# Antibody Fv substitutions against a CDGSH iron-sulfur domain-containing protein

The target is a CDGSH iron-sulfur domain-containing protein.

Target sequence: MTDEVIIQYRKNGPYIVKGPAKLVDYEGNEYPITGTVALCRCGGSGNKPFCDGTHRRNGFQAEETLAGRTSQTRPTT

Starting Fv, numbered sequentially along each chain: VH: QVQLQESGPGLVKPSETLSLTCTVSGFSVSSDSHHWVRQAPGKGLEWLGVIMPKGSTEYNTPFTSRLTISVDTSKNQFSLKLSSVTAADTAVYYCARDDKRLSVHWGQGTLVTVSS VL: EIVLTQSPDFQSVTPKEKVTITCRASQSVLSVLHWYQQKPDQSPKLLIKHAKTLQSGIPSRFSGSGSGTDFTLTINSLEAEDAATYYCQQDYIDDITFGQGTKLEIK

Co-folded model of the target and the binder:
Amino acid sequence: MTDEVIIQYRKNGPYIVKGPAKLVDYEGNEYPITGTVALCRCGGSGNKPFCDGTHRRNGFQAEETLAGRTSQTRPTT
Amino acid sequence: QVQLQESGPGLVKPSETLSLTCTVSGFSVSSDSHHWVRQAPGKGLEWLGVIMPKGSTEYNTPFTSRLTISVDTSKNQFSLKLSSVTAADTAVYYCARDDKRLSVHWGQGTLVTVSS
Amino acid sequence: EIVLTQSPDFQSVTPKEKVTITCRASQSVLSVLHWYQQKPDQSPKLLIKHAKTLQSGIPSRFSGSGSGTDFTLTINSLEAEDAATYYCQQDYIDDITFGQGTKLEIK
């Protein structure tokens, strides 16, 4: 059985990751997510990869939704 | 020097729309994010929402159906409209500017009383 | 919603004493926690940003500490002008929220 990890992006804001999950950097270091963590989407955080609220100050806009997209569950393309 | 000044009616009848304007001096209203915050008499601070430099808004969840924040760049102002008010909306309303370096500038606040 | 709970609600204090105010978040806010001072009939004033960073023009007797869920504002050698209500505030996840406030009065 596989538990579902939810990644929700906020309108004009961060990615919200609801664990259990692992965040892994480009050197392979791991950060366990056991609860809820906000990850920078705007690129402006002073504490990357984590959100620090900068998206509210720098005018970040990203309002795209997933409406009209269907899940692609098969490995073939 | 950034200065912010709230203006609008001090008395609003129940079920009507509370409408306030904040005039910004010293900097463009569109260069930083601007907030509305209120404080009921004898109570704590309550965040209402923000309008960001490119015009996007974010509202505190309980207010999403009643609250509109807008900007008028030609007058260097931003505004608050809160519909369907009750006595629970009686408060001092503050406007605030939050710049990219985390300086925060507040208006002096204006009391709005909701009463028949 | 992230709830911030301050302690104490009220404290009567003597000048020159050290005062400590706490703020507990219902979940981790990392260090995205700020402190405001509000004197009677005045607008709030930002004292400390990101848990520890003292704002320009704020006396060095003010300091902040903590991360995650537990935060502290300290006033070293209280002065009469420090009589005010103090609020913590977070803007990490969800709506921006404030603590309920801590009122300091001078004995």
């Amino acid at each position: 059985m596989t538990d579902e990890v939810i990644i929700q992006y906020r309108k004009n804001g961060p990615y919200i990751v609801k664990g259990p999950a692992k965040l892994v950097d480009y050197e392979g270091n791991e950060y366990p997510i056991t609860g809820t963590v906000a990850l920078c989407r705007c690129g402006g955080s002073g504490n990357k990869p984590f959100c620090d609220g900068t998206h509210r100050r720098n005018g970040f806009q990203a309002e795209e939704t997933l409406a009209g997209r269907t899940s692609q569950t098969r490995p073939t393309t | 020097q950034v200065q912010l000044q709230e203006s609008g009616p001090g008395l609003v009848k129940p079920s009507e729309t509370l409408s306030l304007t904040c005039t910004v001096s010293g900097f463009s209203v569109s260069s930083d994010s601007h907030h509305w915050v209120r404080q009921a008499p004898g109570k704590g601070l309550e965040w209402l929402g923000v309008i960001m430099p490119k015009g996007s808004t974010e509202y505190n969840t309980p207010f999403t159906s009643r609250l509109t924040i807008s900007v008028d760049t030609s007058k260097n102002q931003f505004s608050l409209k809160l519909s369907s008010v009750t006595a629970a909306d009686t408060a001092v309303y503050y406007c605030a500017r939050d710049d990219k370096r985390l300086s925060v500038h507040w208006g002096q606040g204006t009391l709005v009383t909701v009463s028949s | 919603e992230i709830v911030l709970t301050q302690s104490p609600d009220f404290q009567s204090v003597t000048p020159k004493e050290k005062v400590t105010i706490t703020c507990r978040a219902s979940q981790s806010v990392l260090s995205v926690l700020h402190w405001y001072q509000q004197k009677p009939d005045q607008s709030p004033k930002l004292l400390i940003k990101h848990a520890k960073t003292l704002q320009s023009g704020i006396p060095s007797r003010f300091s902040g500490s903590g991360s995650g869920t537990d935060f502290t504002l300290t006033i070293n050698s209280l002065e009469a002008e420090d009589a005010a209500t103090y609020y913590c505030q977070q803007d990490y996840i969800d709506d921006i929220t404030f603590g309920q406030g801590t009122k300091l009065e001078i004995k």

All structures and substitution effects here come from computational prediction, not measurement.

## Around target Gln61, Asp52 and Arg56

The first mutant changes VH lysine 54 to threonine and VL valine 32 to histidine. The original residues rest against target Gln61 and Asp52, respectively. Modeling suggests a large loss of affinity relative to the starting design. No reliable pose emerges to show which substitution is responsible.

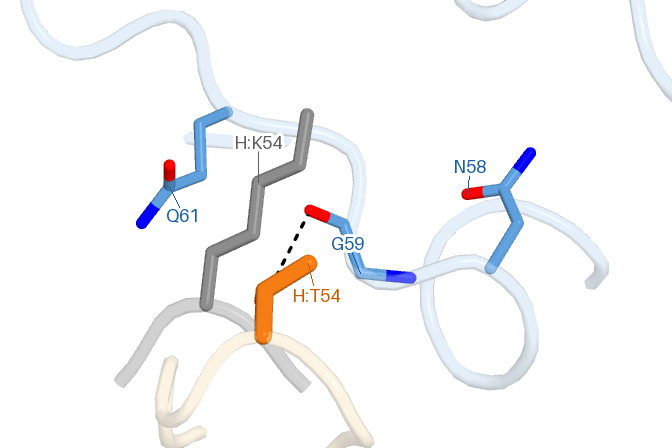
VH lysine 54 to threonine near target Asn58, Gly59 and Gln61, with the old side chain gray, the new one orange and the target blue. Only one of the repeated predictions is pictured each time, with dashes for its possible hydrogen bonds; the text follows the consensus of the predictions, so the two can differ.

Next come VH glutamate 58 to arginine, VL leucine 30 to serine and VL histidine 50 to glutamine. The glutamate forms a salt bridge with target Arg56, the leucine meets target Phe50, and the histidine grazes target Asp52 and Arg57. With these substitutions in place, predicted binding falls sharply. The new contacts are uncertain, but an arginine facing target Arg56 could turn attraction into repulsion.

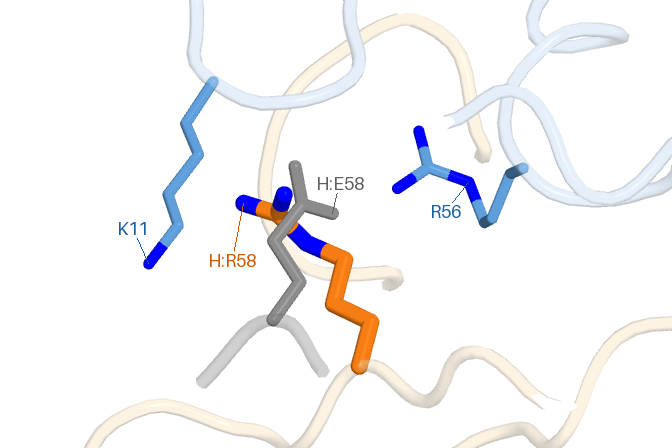
VH glutamate 58 to arginine near target Lys11 and Arg56.

VH lysine 54 to arginine and VL valine 32 to lysine revisit the contacts with target Gln61 and Asp52. This mutant is predicted to bind far less tightly than the running best. A lysine might pair with target Asp52, but there is no dependable pose to support that idea or explain the loss.

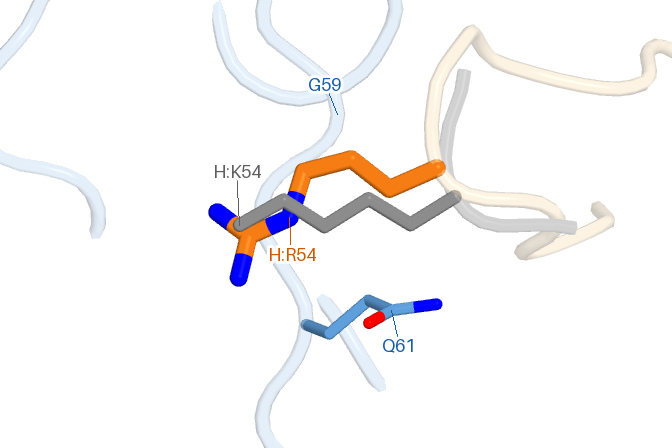
VH lysine 54 to arginine near target Gly59 and Gln61.

## Target Arg56, Arg57 and the nearby strands

This mutant changes VH serine 56 to tyrosine, VH aspartate 98 to glutamate and VH lysine 100 to tyrosine. The aspartate is salt-bridged to target Arg57. The serine only brushes target Asn12, Phe60 and Gln61, and the lysine skims target Arg57 and Asn58. The set is a strongly affinity-reducing change in the model. Its geometry is unresolved; the longer acid may misalign the bridge, or the rings may crowd the edge.

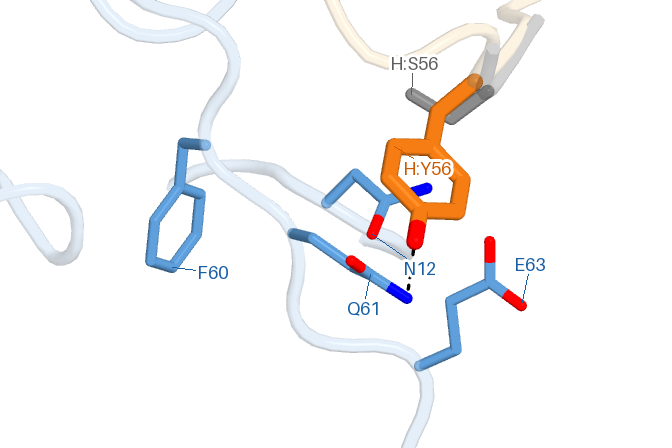
VH serine 56 to tyrosine near target Asn12, Phe60, Gln61 and Glu63.

VH serine 33 to glutamate accompanies VL tyrosine 92 to methionine. The serine hydrogen-bonds to the target backbone at Arg56, and the tyrosine does so at Ala38 while lying against target Ala38 and Cys51. Computed binding comes out weaker than for the running best. The Fv cannot be placed reliably, though methionine's lack of a hydroxyl may contribute.

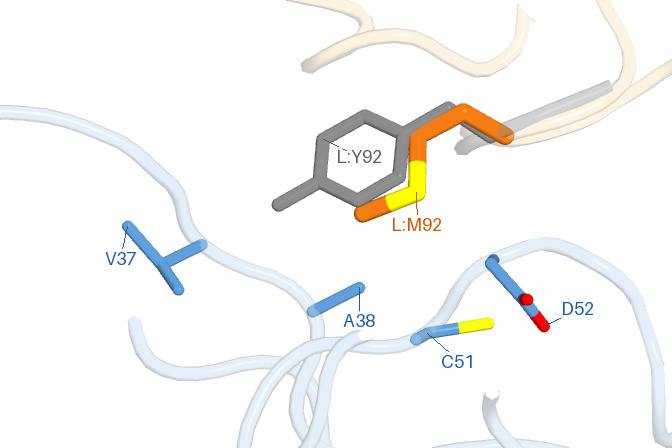
VL tyrosine 92 to methionine, overlaid on the earlier pose near target Ala38 and Cys51.

The next substitutions are VH leucine 102 to isoleucine, VL valine 32 to leucine and VL aspartate 94 to leucine. The first two positions touch target Arg57 and Asp52, respectively. The aspartate forms a salt bridge with target Arg10 and bonds through its backbone to target Arg56. The mutant is predicted to underperform the running best. Removing the acid could be costly, but the pose is too uncertain to tell.

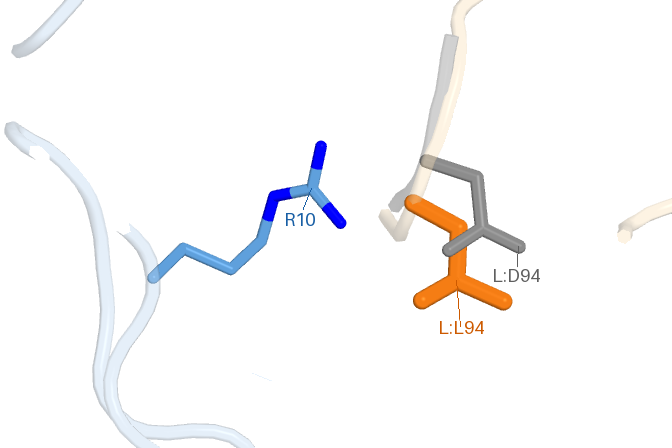
VL aspartate 94 to leucine near target Arg10.

VH methionine 52 to tryptophan, VH glutamate 58 to tyrosine and VL isoleucine 96 to tryptophan all alter partners of target Arg56. The glutamate pairs with its charge, and the other two pack against it. Modeling suggests that the Fv loses much of its affinity. No clear arrangement results; three aromatic side chains may overfill this space, and the acid is gone too.

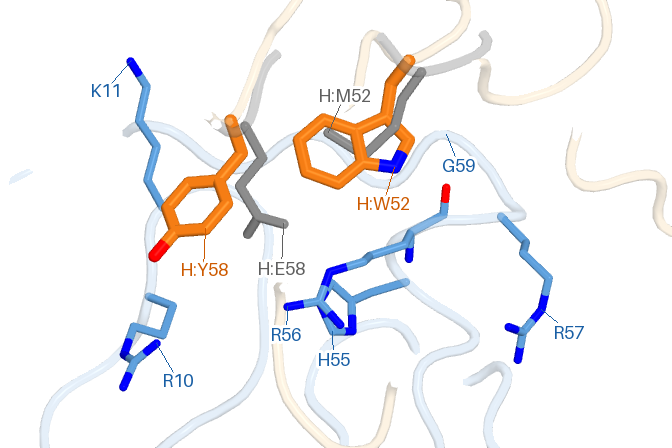
VH methionine 52 to tryptophan and VH glutamate 58 to tyrosine, overlaid on the earlier pose around target Arg10, Arg56 and Arg57.

VH serine 33 to alanine, alone, removes the hydroxyl that bonds to the backbone of target Arg56. With alanine in place, predicted binding rises, and this becomes the running best. The alanine only grazes target Arg56 and Arg57, but VH Pro53 gains packing against target Arg57 and Asn58. A smaller side chain may let the neighboring loop settle closer, outweighing the lost hydrogen bond.

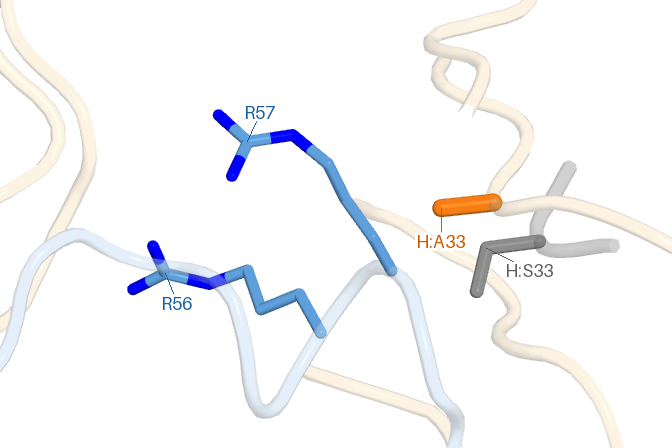
VH serine 33 to alanine near target Arg56 and Arg57.

On that background come VH aspartate 99 to tryptophan and VL isoleucine 96 to tryptophan. The aspartate lightly touches target Arg57, and the isoleucine lies against target Arg56. The mutant is expected to bind much less tightly than the running best. Its pose is unreliable. Crowding would fit both mutants carrying VL Trp96, although neither isolates it.

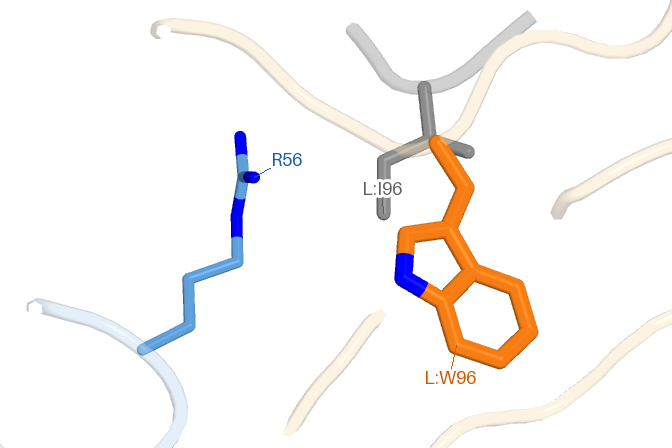
VL isoleucine 96 to tryptophan, overlaid on the earlier pose near target Arg56.

## The VL loops at target Asp52, Thr36 and Ala38

This mutant combines VH aspartate 98 to glutamine, VL valine 32 to glutamine and VL aspartate 94 to serine. The acids pair with target Arg57 and Arg10, respectively, and the valine meets target Asp52. In the prediction, the Fv underperforms the running best.

VH Gln98 still touches target Arg57 without a salt bridge, VL Ser94 hardly reaches target Arg10 or Arg56, and VL Ile93 leaves target Ala38. Meanwhile, VL Gln32 bonds to the backbone of target Asp52, VH Glu58 gains a bridge to target Arg10, and VL Lys49 no longer sits near the like charge of target Arg57. These gains apparently do not cover the losses.

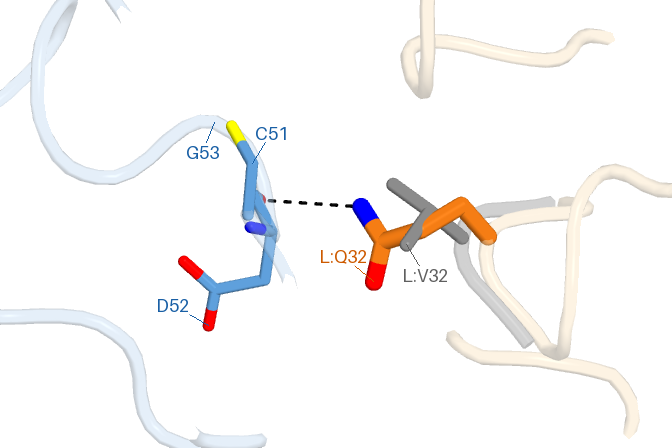
VL valine 32 to glutamine near target Cys51, Asp52 and Gly53.

VL glutamine 27 to leucine comes with VL aspartate 95 to proline. The glutamine skims target Thr36, while the aspartate has no consistent target contact. Modeled binding comes out stronger than for the running best, and both substitutions are kept.

VL Leu27 packs against target Thr36 as VL Ile93 gives up that contact. VH Lys100 gains a hydrogen bond to the backbone of target Arg57, and VL Asp94 loses its backbone bond to target Arg56. Leucine may suit threonine's methyl group, and proline may stiffen CDR-L3, but their effects cannot be separated.

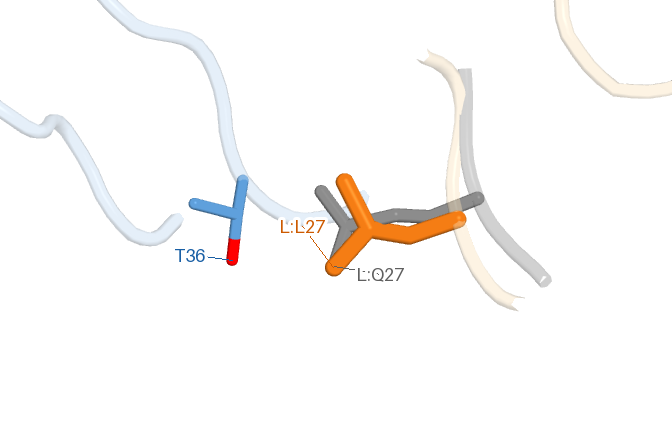
VL glutamine 27 to leucine near target Thr36.

VL tyrosine 92 to asparagine replaces the residue that covers target Ala38 and Cys51 and bonds to the former's backbone. This single substitution is predicted to be strongly affinity-reducing. No trustworthy pose remains. Asparagine can form hydrogen bonds, but probably lacks the reach and packing surface of tyrosine.

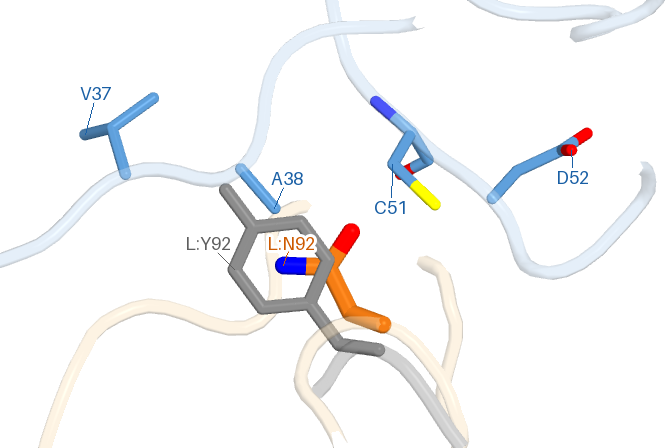
VL tyrosine 92 to asparagine near target Val37, Ala38, Cys51 and Asp52.

## From the target helix to the flanking loops

Next are VH alanine 33 to leucine, VH lysine 54 to glycine and VL tyrosine 92 to phenylalanine. In the running best, the alanine sits against target Arg56 and Arg57, the lysine touches target Gln61 and bonds to it through its own backbone, and the tyrosine holds target Ala38 and Cys51. Modeling suggests a large drop in affinity. With the placement uncertain, leucine's bulk, glycine's flexibility and the missing hydroxyl are all possible causes.

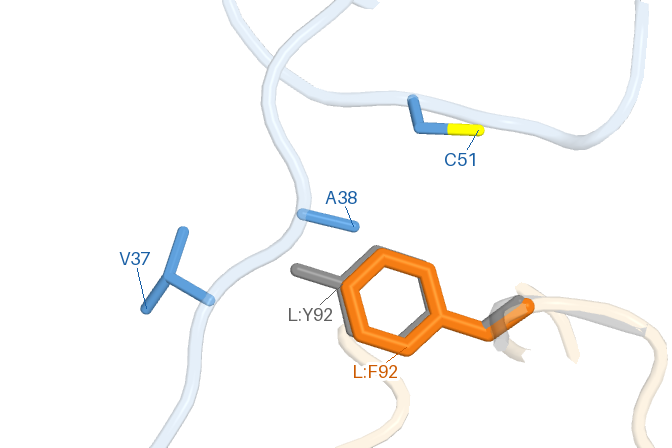
VL tyrosine 92 to phenylalanine, overlaid on the earlier pose near target Val37, Ala38 and Cys51.

Two reversions, VH alanine 33 to serine and VL leucine 27 to glutamine, join VL lysine 52 to serine. The alanine contacts target Arg56 and Arg57, the leucine contacts target Thr36, and the lysine has no steady target partner. With all three in place, computed binding falls steeply.

VH Ser33 only brushes the arginines, VH Pro53 leaves target Asn58 and Gly59, and VH Lys54 loses its bond to target Gln61 while gaining contact with target Gly59. VL Gln27 bonds to the backbone of target Thr36, which VL Ile93 touches again. Poorer seating of CDR-H2 would fit the earlier alanine result, though any of the three may contribute.

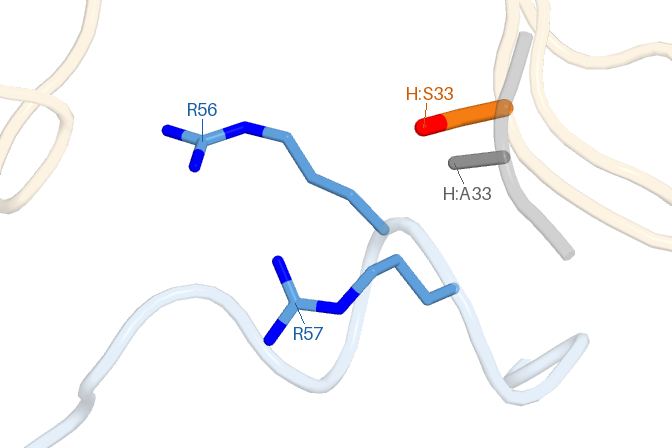
VH alanine 33 to serine near target Arg56 and Arg57.

This mutant changes VH methionine 52 to threonine, VL leucine 30 to threonine and VL aspartate 94 to glycine. The methionine lies against target Arg56 and the leucine against target Phe50. The aspartate by now forms a salt bridge with target Arg56 and bonds through its backbone to target Arg10. The mutant is predicted to bind more tightly than the running best, and all three carry forward.

Both threonines preserve the packing, and VL Thr30 adds a hydrogen bond to target Asn47. VL Gly94 keeps the backbone bond without the bridge. VH Lys54 replaces VH Pro53 at target Gly59, while hydrogen bonds from VH Ser56 to target Asn12 and VH Lys100 to target Arg57 disappear. The new threonine bond may help, but the credit cannot be assigned.

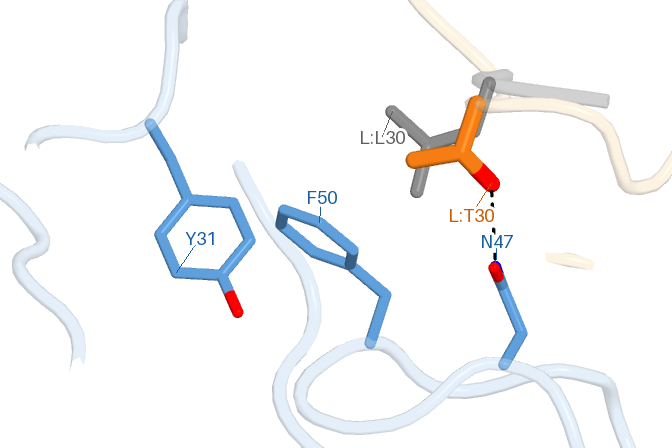
VL leucine 30 to threonine near target Tyr31, Asn47 and Phe50.

VH threonine 52 to asparagine changes a residue resting on target Arg56. The model rates this an affinity-reducing change. VH Asn52 touches target Gly59 instead. VH Lys54 loses its backbone bond to target Gln61, and VH Lys100 loses packing on target Arg57 as VH Ala33 gains it. Methionine and threonine may offer the arginine's aliphatic stem a nonpolar surface that the amide lacks.

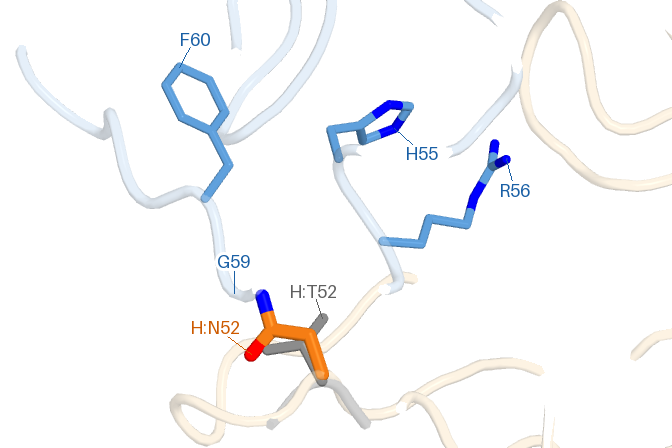
VH threonine 52 to asparagine near target His55, Arg56, Gly59 and Phe60.

## The whole interface

The overall best carries VH Ala33 and Thr52 with VL Leu27, Thr30, Gly94 and Pro95. Its predicted binding is far better than that of the starting design, with moderate confidence in the interface.

Final Fv: VH: QVQLQESGPGLVKPSETLSLTCTVSGFSVSSDAHHWVRQAPGKGLEWLGVITPKGSTEYNTPFTSRLTISVDTSKNQFSLKLSSVTAADTAVYYCARDDKRLSVHWGQGTLVTVSS VL: EIVLTQSPDFQSVTPKEKVTITCRASLSVTSVLHWYQQKPDQSPKLLIKHAKTLQSGIPSRFSGSGSGTDFTLTINSLEAEDAATYYCQQDYIGPITFGQGTKLEIK

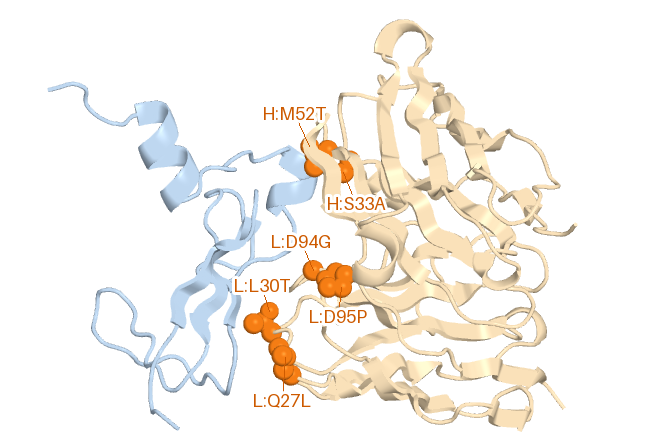
The final complex, with the target pale blue, the Fv pale orange and the substituted side chains as orange spheres.

The predictions favor surrounding target Arg56 and Arg57 with acids and modestly sized packing residues. VH Glu58 pairs with the first arginine, flanked by VH Thr52 and VL Ile96, while VH Asp98 and VL Asp91 pair with the second. Single substitutions support alanine over serine at VH 33, and threonine at VH 52 and tyrosine at VL 92 over asparagine.

Less directly, the predictions favor VH Lys54 at target Gln61, VL Val32 at target Asp52, and a small hydroxyl-bearing residue at VL 30 between target Asn47 and Phe50. VL 94 can engage target Arg10 through its backbone alone. They disfavor combinations that add bulky aromatics around the central arginines or remove the VH acids paired with them.